# Mutational Analysis of a Nanobody Directed at Tlp

A helical surface rich in glutamate and amide side chains poses a difficult chemical problem: its polar groups are well served by water, and a binder must compensate them while burying the few hydrophobic groups between. The target here, the small acid-soluble spore protein Tlp of the Bacillaceae, presents such a surface to a 126-residue nanobody. All structures and binding outcomes below are predicted, and none has been measured.

Target sequence: MWTNEKEEMKWLNLMTVQITLKKLEKMKDNTLKNMEAAEETMNNLDLKESDKKAIEAKNARRQESLGNIYEEIADEERDAKRR

Starting nanobody: QVQLVESGGGLVQPGGSLRLSCAASGSKYVPMYMGWYRQAPGKQRELVAHISITGKTDYADSVKGRFTISRDNAKNTVYLQMNSLKPEDTAVYYCNEISREGLVLGGPPGGGYNSWGQGTQVTVSS

Modelled complex:
Amino acid sequence: MWTNEKEEMKWLNLMTVQITLKKLEKMKDNTLKNMEAAEETMNNLDLKESDKKAIEAKNARRQESLGNIYEEIADEERDAKRR
Amino acid sequence: QVQLVESGGGLVQPGGSLRLSCAASGSKYVPMYMGWYRQAPGKQRELVAHISITGKTDYADSVKGRFTISRDNAKNTVYLQMNSLKPEDTAVYYCNEISREGLVLGGPPGGGYNSWGQGTQVTVSS
């Protein structure tokens, strides 16, 4: 029997990669938006030192998440090229 | 450890333009702040521009309006577009990450840097 099942599997794998990349790009954009909002809050408001430190700590966690998101995007793009 | 490689320097006439690049390799780490420093002969290394992880920028008065810093977080790369170059811009240009406390434009590097790249020479002369 010819390779229709192999072509369907390739198409499904490509769809899965595109859906995953779209989700990761959205997570990246949301993380950057939240970090930007936190920076604006710290720059535009007269905050207590404890509040500034809490915002900075949250942004440090977001920075770490952003690094993981970029690595996952790169991993997914490499997987797509190998297929 | 992160390795930093600056490129794009050269010899240009006054009024010319150059675009510097700085590639960071060896880590998935995306610095909160990146900047360009320059060091002219006999002078201390000074911060001329910085950019945050979200793209917010600021510039030393001596380069404001002529230099544009940008970054590509996915490539872990930072750029400096330099227009309307003057002889006073002659220096070796370096990139590095910056702590929040080190964001003093025109000032020396803050503490905490583990290594510098070799830099890229920019020479503005007729």

Numbering is sequential along each chain and follows no antibody scheme. Initially, the binder's CDR1 spans target Met35, Gln63, Asn68, Tyr70 and Glu71, while CDR2 meets Met35, Glu36, Glu40 and Leu66. In CDR3, Arg100 pairs with target Glu56. Each candidate mutates the working design, the best nanobody so far, and is compared with it.

(1) Met32→Gln + Tyr33→Arg, both in CDR1, is predicted to boost binding. Met32 only packs against target Met35 and Gln63, whereas Gln32 hydrogen-bonds to the Met35 backbone and packs on Met35 and Glu39. An amide plausibly suits this partly polar patch. Position 33 has no steady contact before or after, although arginine complements the acidic surroundings. This pair enters the working design.

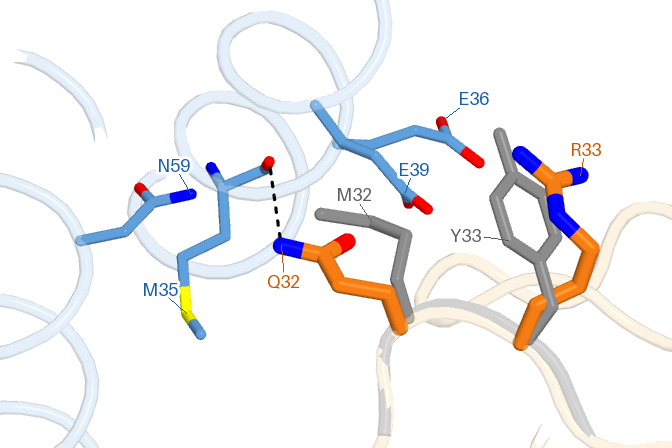
Met32→Gln + Tyr33→Arg near target Met35, Glu36, Glu39 and Asn59, with old side chains gray, new ones orange and target residues blue. Here and below, any dashes link polar atoms that lie close in one sampled model; the text counts only contacts that most of the models share.

(2) Lys28→Pro + Tyr29→Phe is expected to reduce affinity sharply, and no reliable pose emerges. Proline cannot reproduce the salt bridge from Lys28 to target Glu71 and may constrain CDR1. Phenylalanine retains the ring that rests on target Gln63 but lacks its hydroxyl. The pair is discarded.

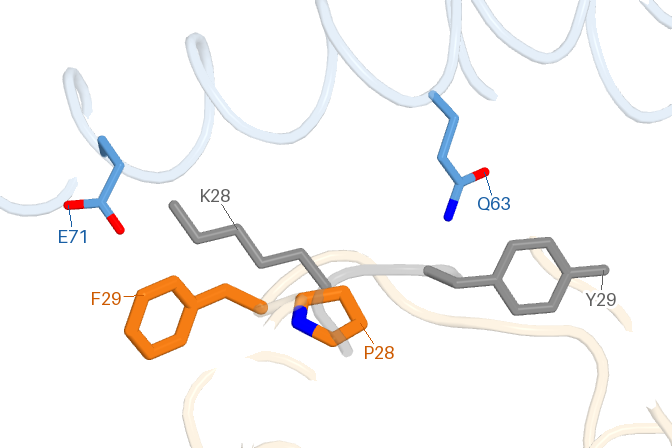
Lys28→Pro + Tyr29→Phe beside target Gln63 and Glu71.

(3) With Tyr29→Pro + Arg33→Leu + Arg100→Lys, binding is predicted to diminish greatly. The complex cannot be modelled with confidence, so the cause is uncertain. The mutations remove the ring lying on target Gln63, a positive charge in CDR1, and the arginine that packs against target Asn43.

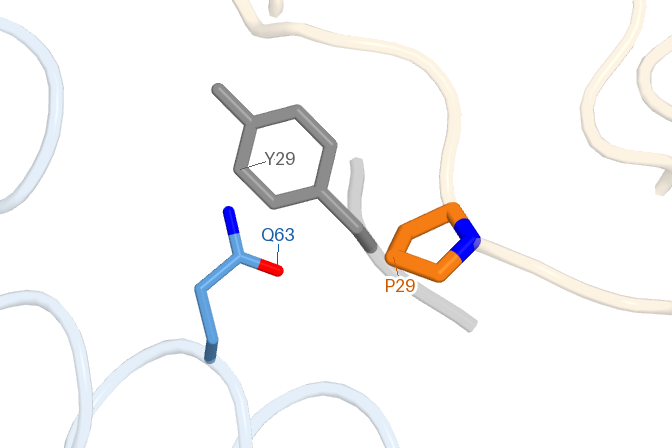
Tyr29→Pro, overlaid on the earlier pose, with target Gln63.

(4) Gln32→Arg + Ser99→Arg + Glu101→Arg is expected to reduce affinity substantially. Arg32 forms a salt bridge with target Glu56 but gives up the glutamine's contacts with Met35 and Glu39. Neither new CDR3 arginine engages the target steadily. Added positive charge appears insufficient in itself, even against an acidic surface.

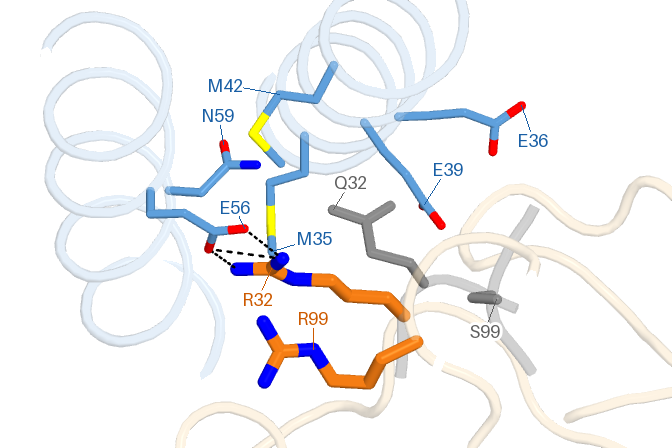
Gln32→Arg + Ser99→Arg among target Met35, Glu36, Glu39, Met42, Glu56 and Asn59.

(5) For Tyr29→Asp + Ile53→Val + Glu101→Arg, binding is predicted to diminish steeply, with no dependable pose. In the working design, Ile53 of CDR2 packs against target Leu32, Met35 and Glu36. Valine may fill this space less well, while Asp29 brings a negative charge toward an already acidic protein.

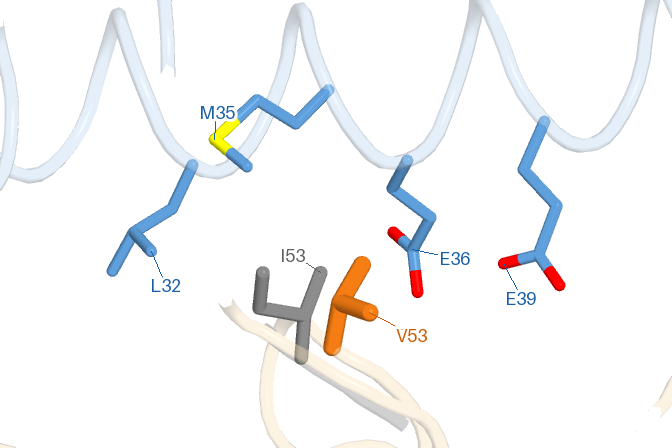
Ile53→Val on the earlier pose, with target Leu32, Met35, Glu36 and Glu39.

(6) Tyr29→Phe + Ile53→Met is predicted to diminish binding severely, and the nanobody's placement is uncertain. Both mutations look conservative, but methionine trades the branched shape that fits against target Leu32 and Met35 for a flexible chain. Since Phe29 also occurs in candidate 2, it may equally be responsible.

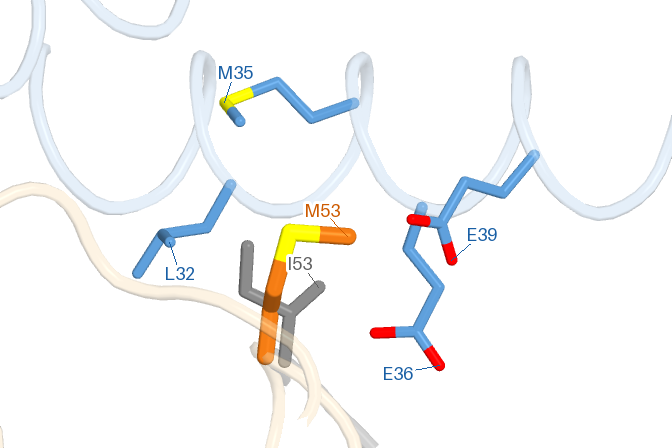
Ile53→Met near target Leu32, Met35, Glu36 and Glu39.

(7) Arg33→Gln + Lys56→Arg is expected to reduce affinity greatly and yields no trustworthy complex. Arginine could in principle preserve the salt bridge from Lys56 in CDR2 to target Glu36, and Arg33 has no steady partner to lose. The contacts leave this result unexplained.

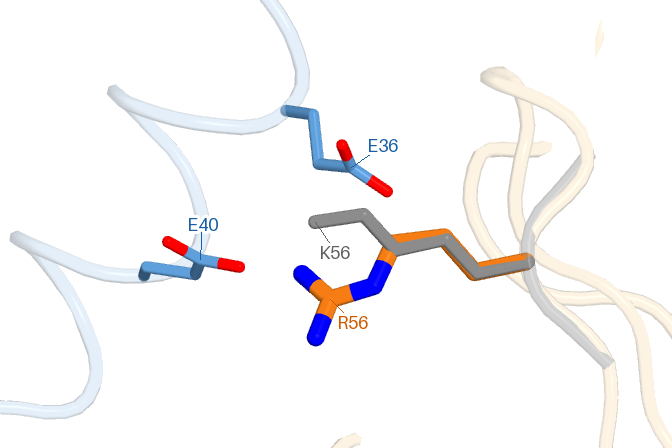
Lys56→Arg superposed on the earlier pose, beside target Glu36 and Glu40.

(8) Under Arg33→Lys + Lys56→Tyr, binding is predicted to diminish markedly. Lys33 only grazes target Glu39, and Tyr56 replaces the salt bridge to Glu36 with no lasting contact. Packing increases around target Leu66, Gly67 and Tyr70 but is lost at Glu36, Glu39 and Asn43, suggesting a looser hold on that end of the site.

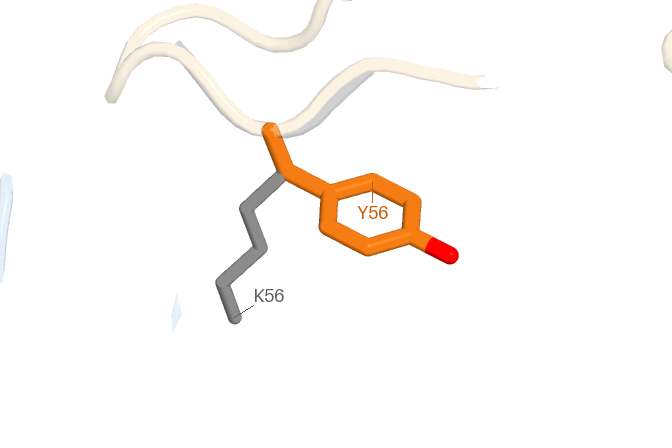
Lys56→Tyr with the old binder overlaid on the new pose, and no target residue close enough to draw.

(9) Tyr29→Trp + Val30→Tyr + Ser52→Asn is expected to reduce affinity by a wide margin. Tyr30 keeps the backbone hydrogen bond to target Gln63 and reaches Gly67 and Tyr70, but Trp29 scarcely meets Gln63. Asn52 loses the serine's hydrogen bond to target Glu36, and binder Gln32 leaves Met35. The larger rings may displace CDR1.

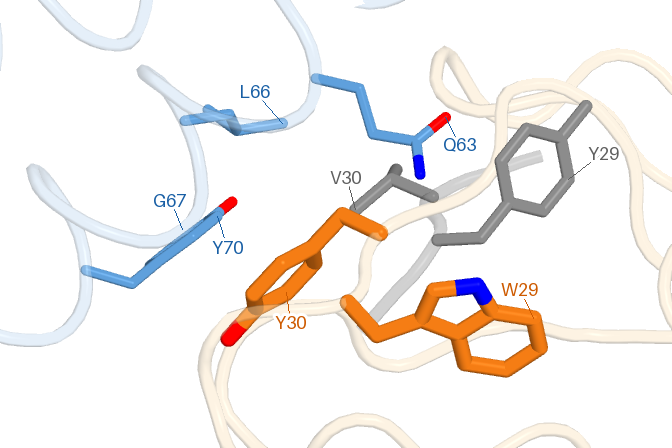
Val30→Tyr + Tyr29→Trp against target Gln63, Leu66, Gly67 and Tyr70.

(10) Gln32→Asp + Ile53→Phe + Thr54→Leu is predicted to diminish binding strongly, leaving no credible pose. Aspartate places a negative charge at a position that contacts target Glu39, phenylalanine may crowd Leu32 and Met35, and leucine cannot make the threonine's side-chain hydrogen bond to Glu36. The working design remains candidate 1.

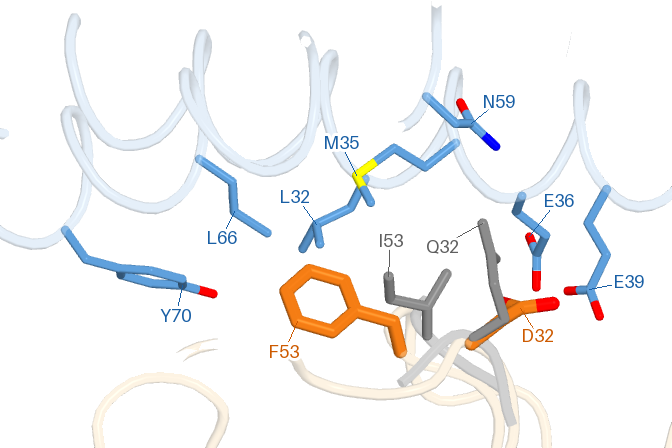
Gln32→Asp + Ile53→Phe on the earlier pose, with target Leu32, Met35, Glu36, Glu39, Asn59, Leu66 and Tyr70.

(11) Lys28→Arg + Val30→Ile + Thr54→Tyr is expected to enhance affinity. Arg28 keeps the salt bridge to target Glu71, hydrogen-bonds to Asn68 and the Glu64 backbone, and packs on Gly67. Ile30 adds target Tyr70 to the valine's contacts with Gln63 and Leu66. Tyr54 covers target Leu32, Lys33 and Glu36, as threonine does, and also hydrogen-bonds to Asp29.

Each larger side chain thus extends an existing contact, though their shares cannot be separated. Binder Arg100 gains a salt bridge to target Glu56, while Lys56 loses its bridge to Glu36, which is apparently dispensable here. All three mutations are carried forward.

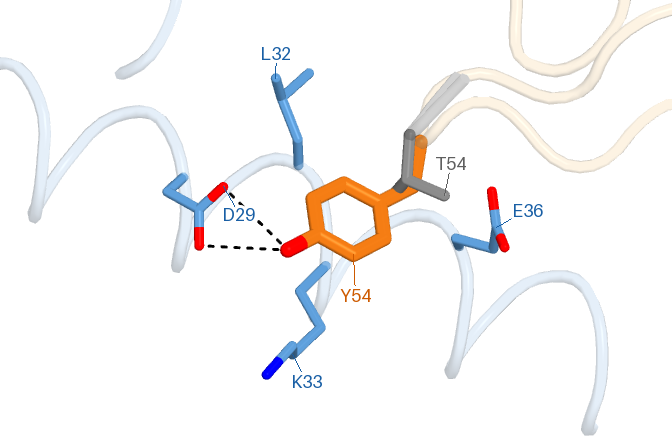
Thr54→Tyr alongside target Asp29, Leu32, Lys33 and Glu36.

(12) With Tyr29→Arg + Ile30→Val + Arg100→Thr, binding is predicted to diminish. Arg29 still packs on target Gln63, but Val30 lacks the backbone hydrogen bond to it. Thr100 hydrogen-bonds to target Asn43 while surrendering the arginine's salt bridges to Glu39 and Glu56 and its packing on Met42. A new bridge from binder Arg33 to Glu39 seemingly does not compensate.

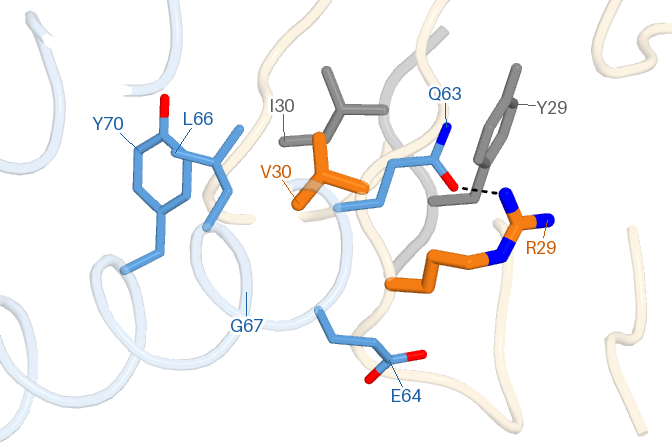
Ile30→Val + Tyr29→Arg near target Gln63, Glu64, Leu66, Gly67 and Tyr70.

(13) Arg28→Lys + Arg100→Thr is expected to reduce affinity. Lys28 retains only the salt bridge to target Glu71, and Thr100 again contacts only Asn43, with binder Arg33 taking up Glu39. At both mutated positions, arginine's reach and multiple hydrogen-bond donors probably let it join several target residues at once.

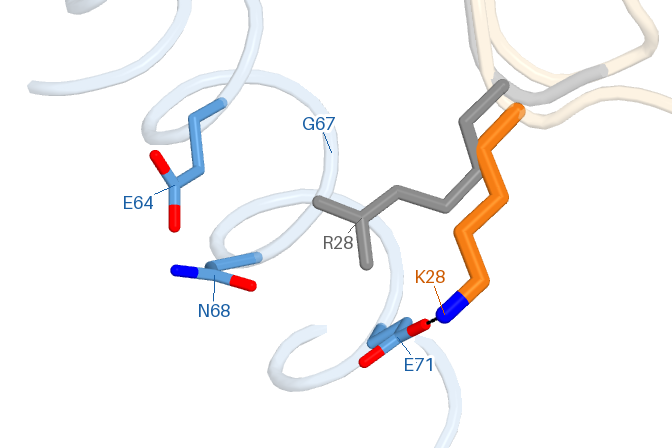
Arg28→Lys with target Glu64, Gly67, Asn68 and Glu71.

(14) Tyr29→Arg + Glu101→Asp is predicted to boost binding. Arg29 merely brushes target Gln63, and position 101 has no steady contact in either form, so the effect may be indirect. Binder Gln32 now packs on and hydrogen-bonds to Gln63, and Arg33 pairs with Glu39, although Arg28 releases Glu64 and Gly67 and Ile30 leaves Leu66. This becomes the working design, suggesting that Arg29 is not the liability in candidate 12.

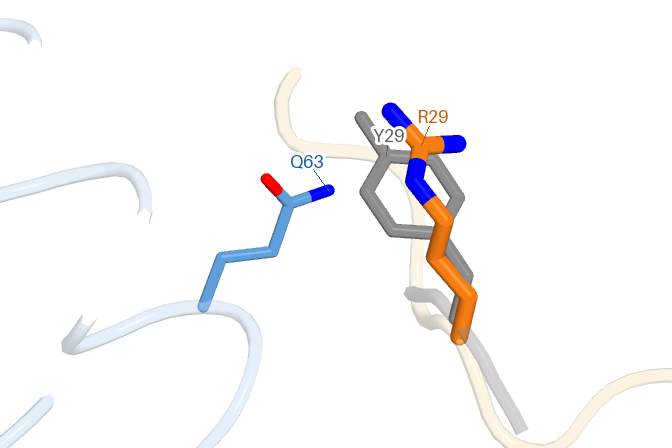
Tyr29→Arg beside target Gln63, with the old binder overlaid on the new pose.

(15) Pro31→Leu + Ile53→Thr is expected to reduce affinity drastically, and no convincing pose is found. Threonine introduces a hydroxyl where Ile53 packs on the hydrophobic target residues Leu32, Met35 and Leu66. Pro31 hardly reaches target Gln63, but its rigid ring may help to shape CDR1.

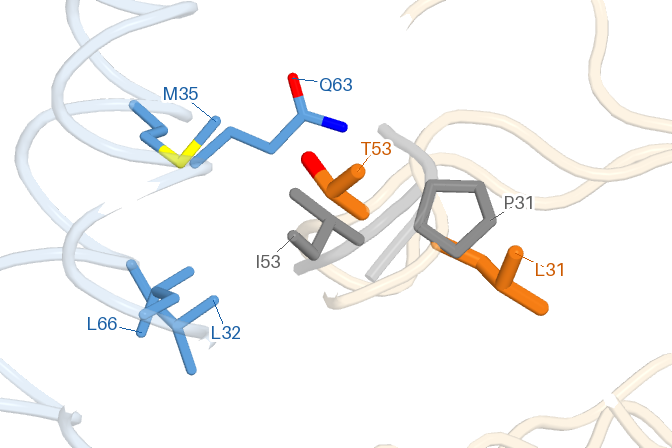
Ile53→Thr + Pro31→Leu on the earlier pose, with target Leu32, Met35, Gln63 and Leu66.

(16) For Tyr54→Arg + Arg100→His, binding is predicted to diminish greatly. Arg54 gains a salt bridge to target Glu36 but lacks the tyrosine's packing on Met35 and Glu39. His100, shorter and mostly neutral, rests on target Met42 and Asn43 without the arginine's hydrogen bonds to them or its bridge to Glu39. Binder Gln32 also loses Gln63.

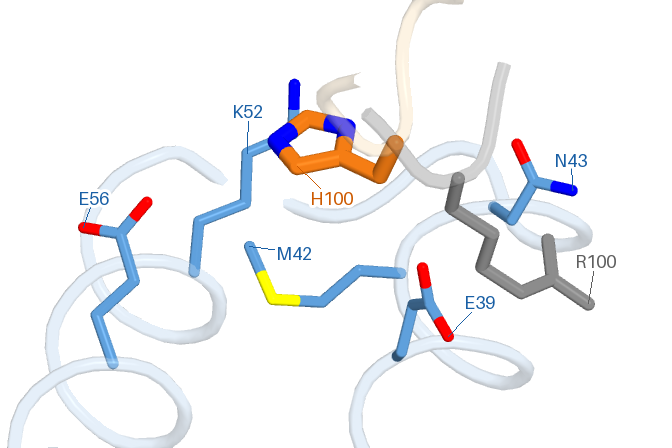
Arg100→His near target Glu39, Met42, Asn43, Lys52 and Glu56, with the old binder overlaid on the new pose.

(17) Arg29→Ile + Ile30→Leu is expected to reduce affinity. Ile29 finds new packing on target Leu66, Gly67 and Tyr70, but Leu30 loses both Tyr70 and the backbone hydrogen bond to Gln63. Binder Arg100 also drops its bond to the Met42 backbone. The added hydrophobic contact apparently fails to repay these losses.

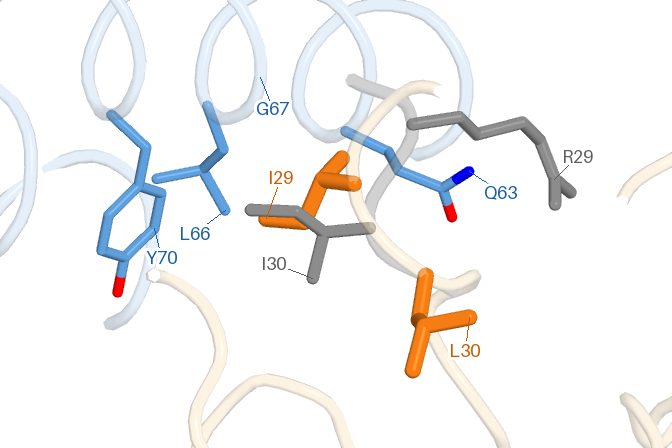
Ile30→Leu + Arg29→Ile against target Gln63, Leu66, Gly67 and Tyr70.

(18) Arg29→Tyr + Pro31→Tyr + Arg100→Gln is predicted to diminish binding heavily, with no secure placement of the nanobody. Glutamine cannot form the arginine's salt bridge to target Glu39, and replacing Pro31 may alter the loop. Tyr29, present in earlier working designs, is the least likely cause.

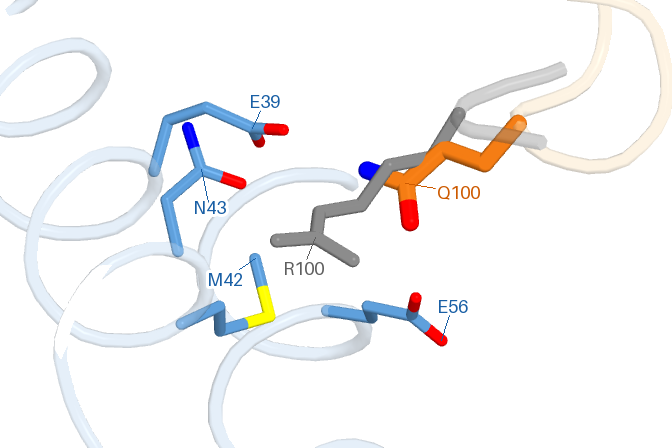
Arg100→Gln on the earlier pose, with target Glu39, Met42, Asn43 and Glu56.

(19) Ile30→Val + Ile53→Ala + Glu97→Tyr is expected to reduce affinity sharply, and the pose is unresolved. Alanine would remove most of the packing against target Leu32, Met35 and Leu66, while valine shortens the side chain facing Tyr70. Glu97 in CDR3 only skims target Gln63, so its part is unclear.

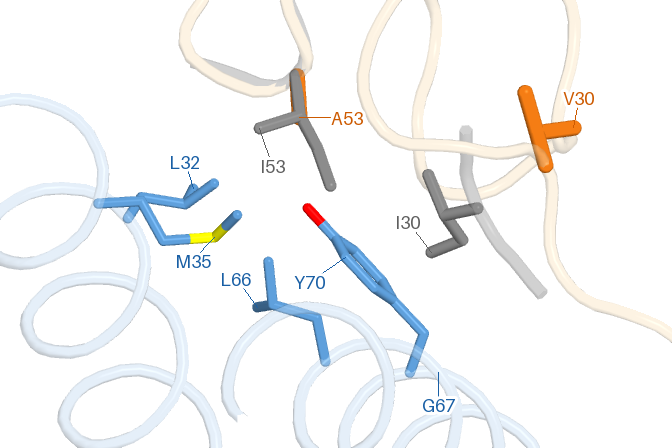
Ile30→Val + Ile53→Ala on the earlier pose, with target Leu32, Met35, Leu66, Gly67 and Tyr70.

The best design overall is candidate 14, which has a confidently modelled interface and is predicted to bind far better than the starting nanobody. It carries Lys28→Arg + Tyr29→Arg + Val30→Ile + Met32→Gln + Tyr33→Arg + Thr54→Tyr + Glu101→Asp.

Final nanobody: QVQLVESGGGLVQPGGSLRLSCAASGSRRIPQRMGWYRQAPGKQRELVAHISIYGKTDYADSVKGRFTISRDNAKNTVYLQMNSLKPEDTAVYYCNEISRDGLVLGGPPGGGYNSWGQGTQVTVSS

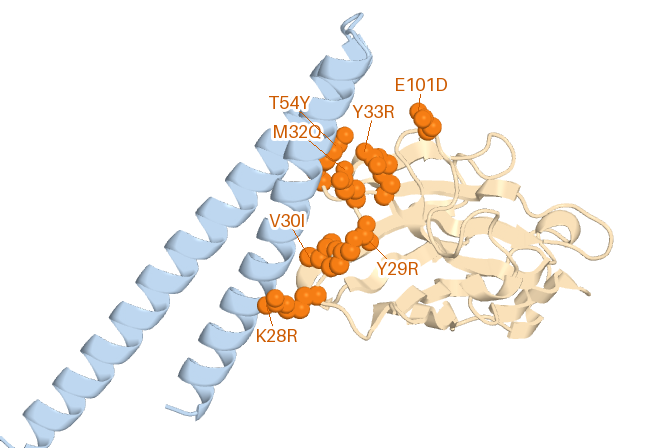
The final complex, with the target pale blue, the binder pale orange and side chains differing from the start as orange spheres.

The predictions favor a hydrophobic core bordered by well-placed polar groups. In CDR2, the branched Ile53 packs on target Leu32, Met35 and Leu66, with the aromatic Tyr54 covering the adjacent helix surface. In CDR1, Ile30 packs on target Tyr70 and bonds through its backbone to Gln63, while the neutral amide of Gln32 links Met35 and Gln63. Framework Asn73 and Ala74 also support Tyr70. Long cationic side chains suit the margins: binder Arg28 meets Asn68 and Glu71, Arg33 pairs with Glu39, and Arg100 joins Glu39, Met42 and Asn43.

Because mutations always occur in combination, individual preferences remain inferences. With that caveat, the predictions argue against replacing Ile53, Pro31 or Arg100, charging position 32, sacrificing the backbone bond at position 30, or adding arginines to CDR3 where they find no partner.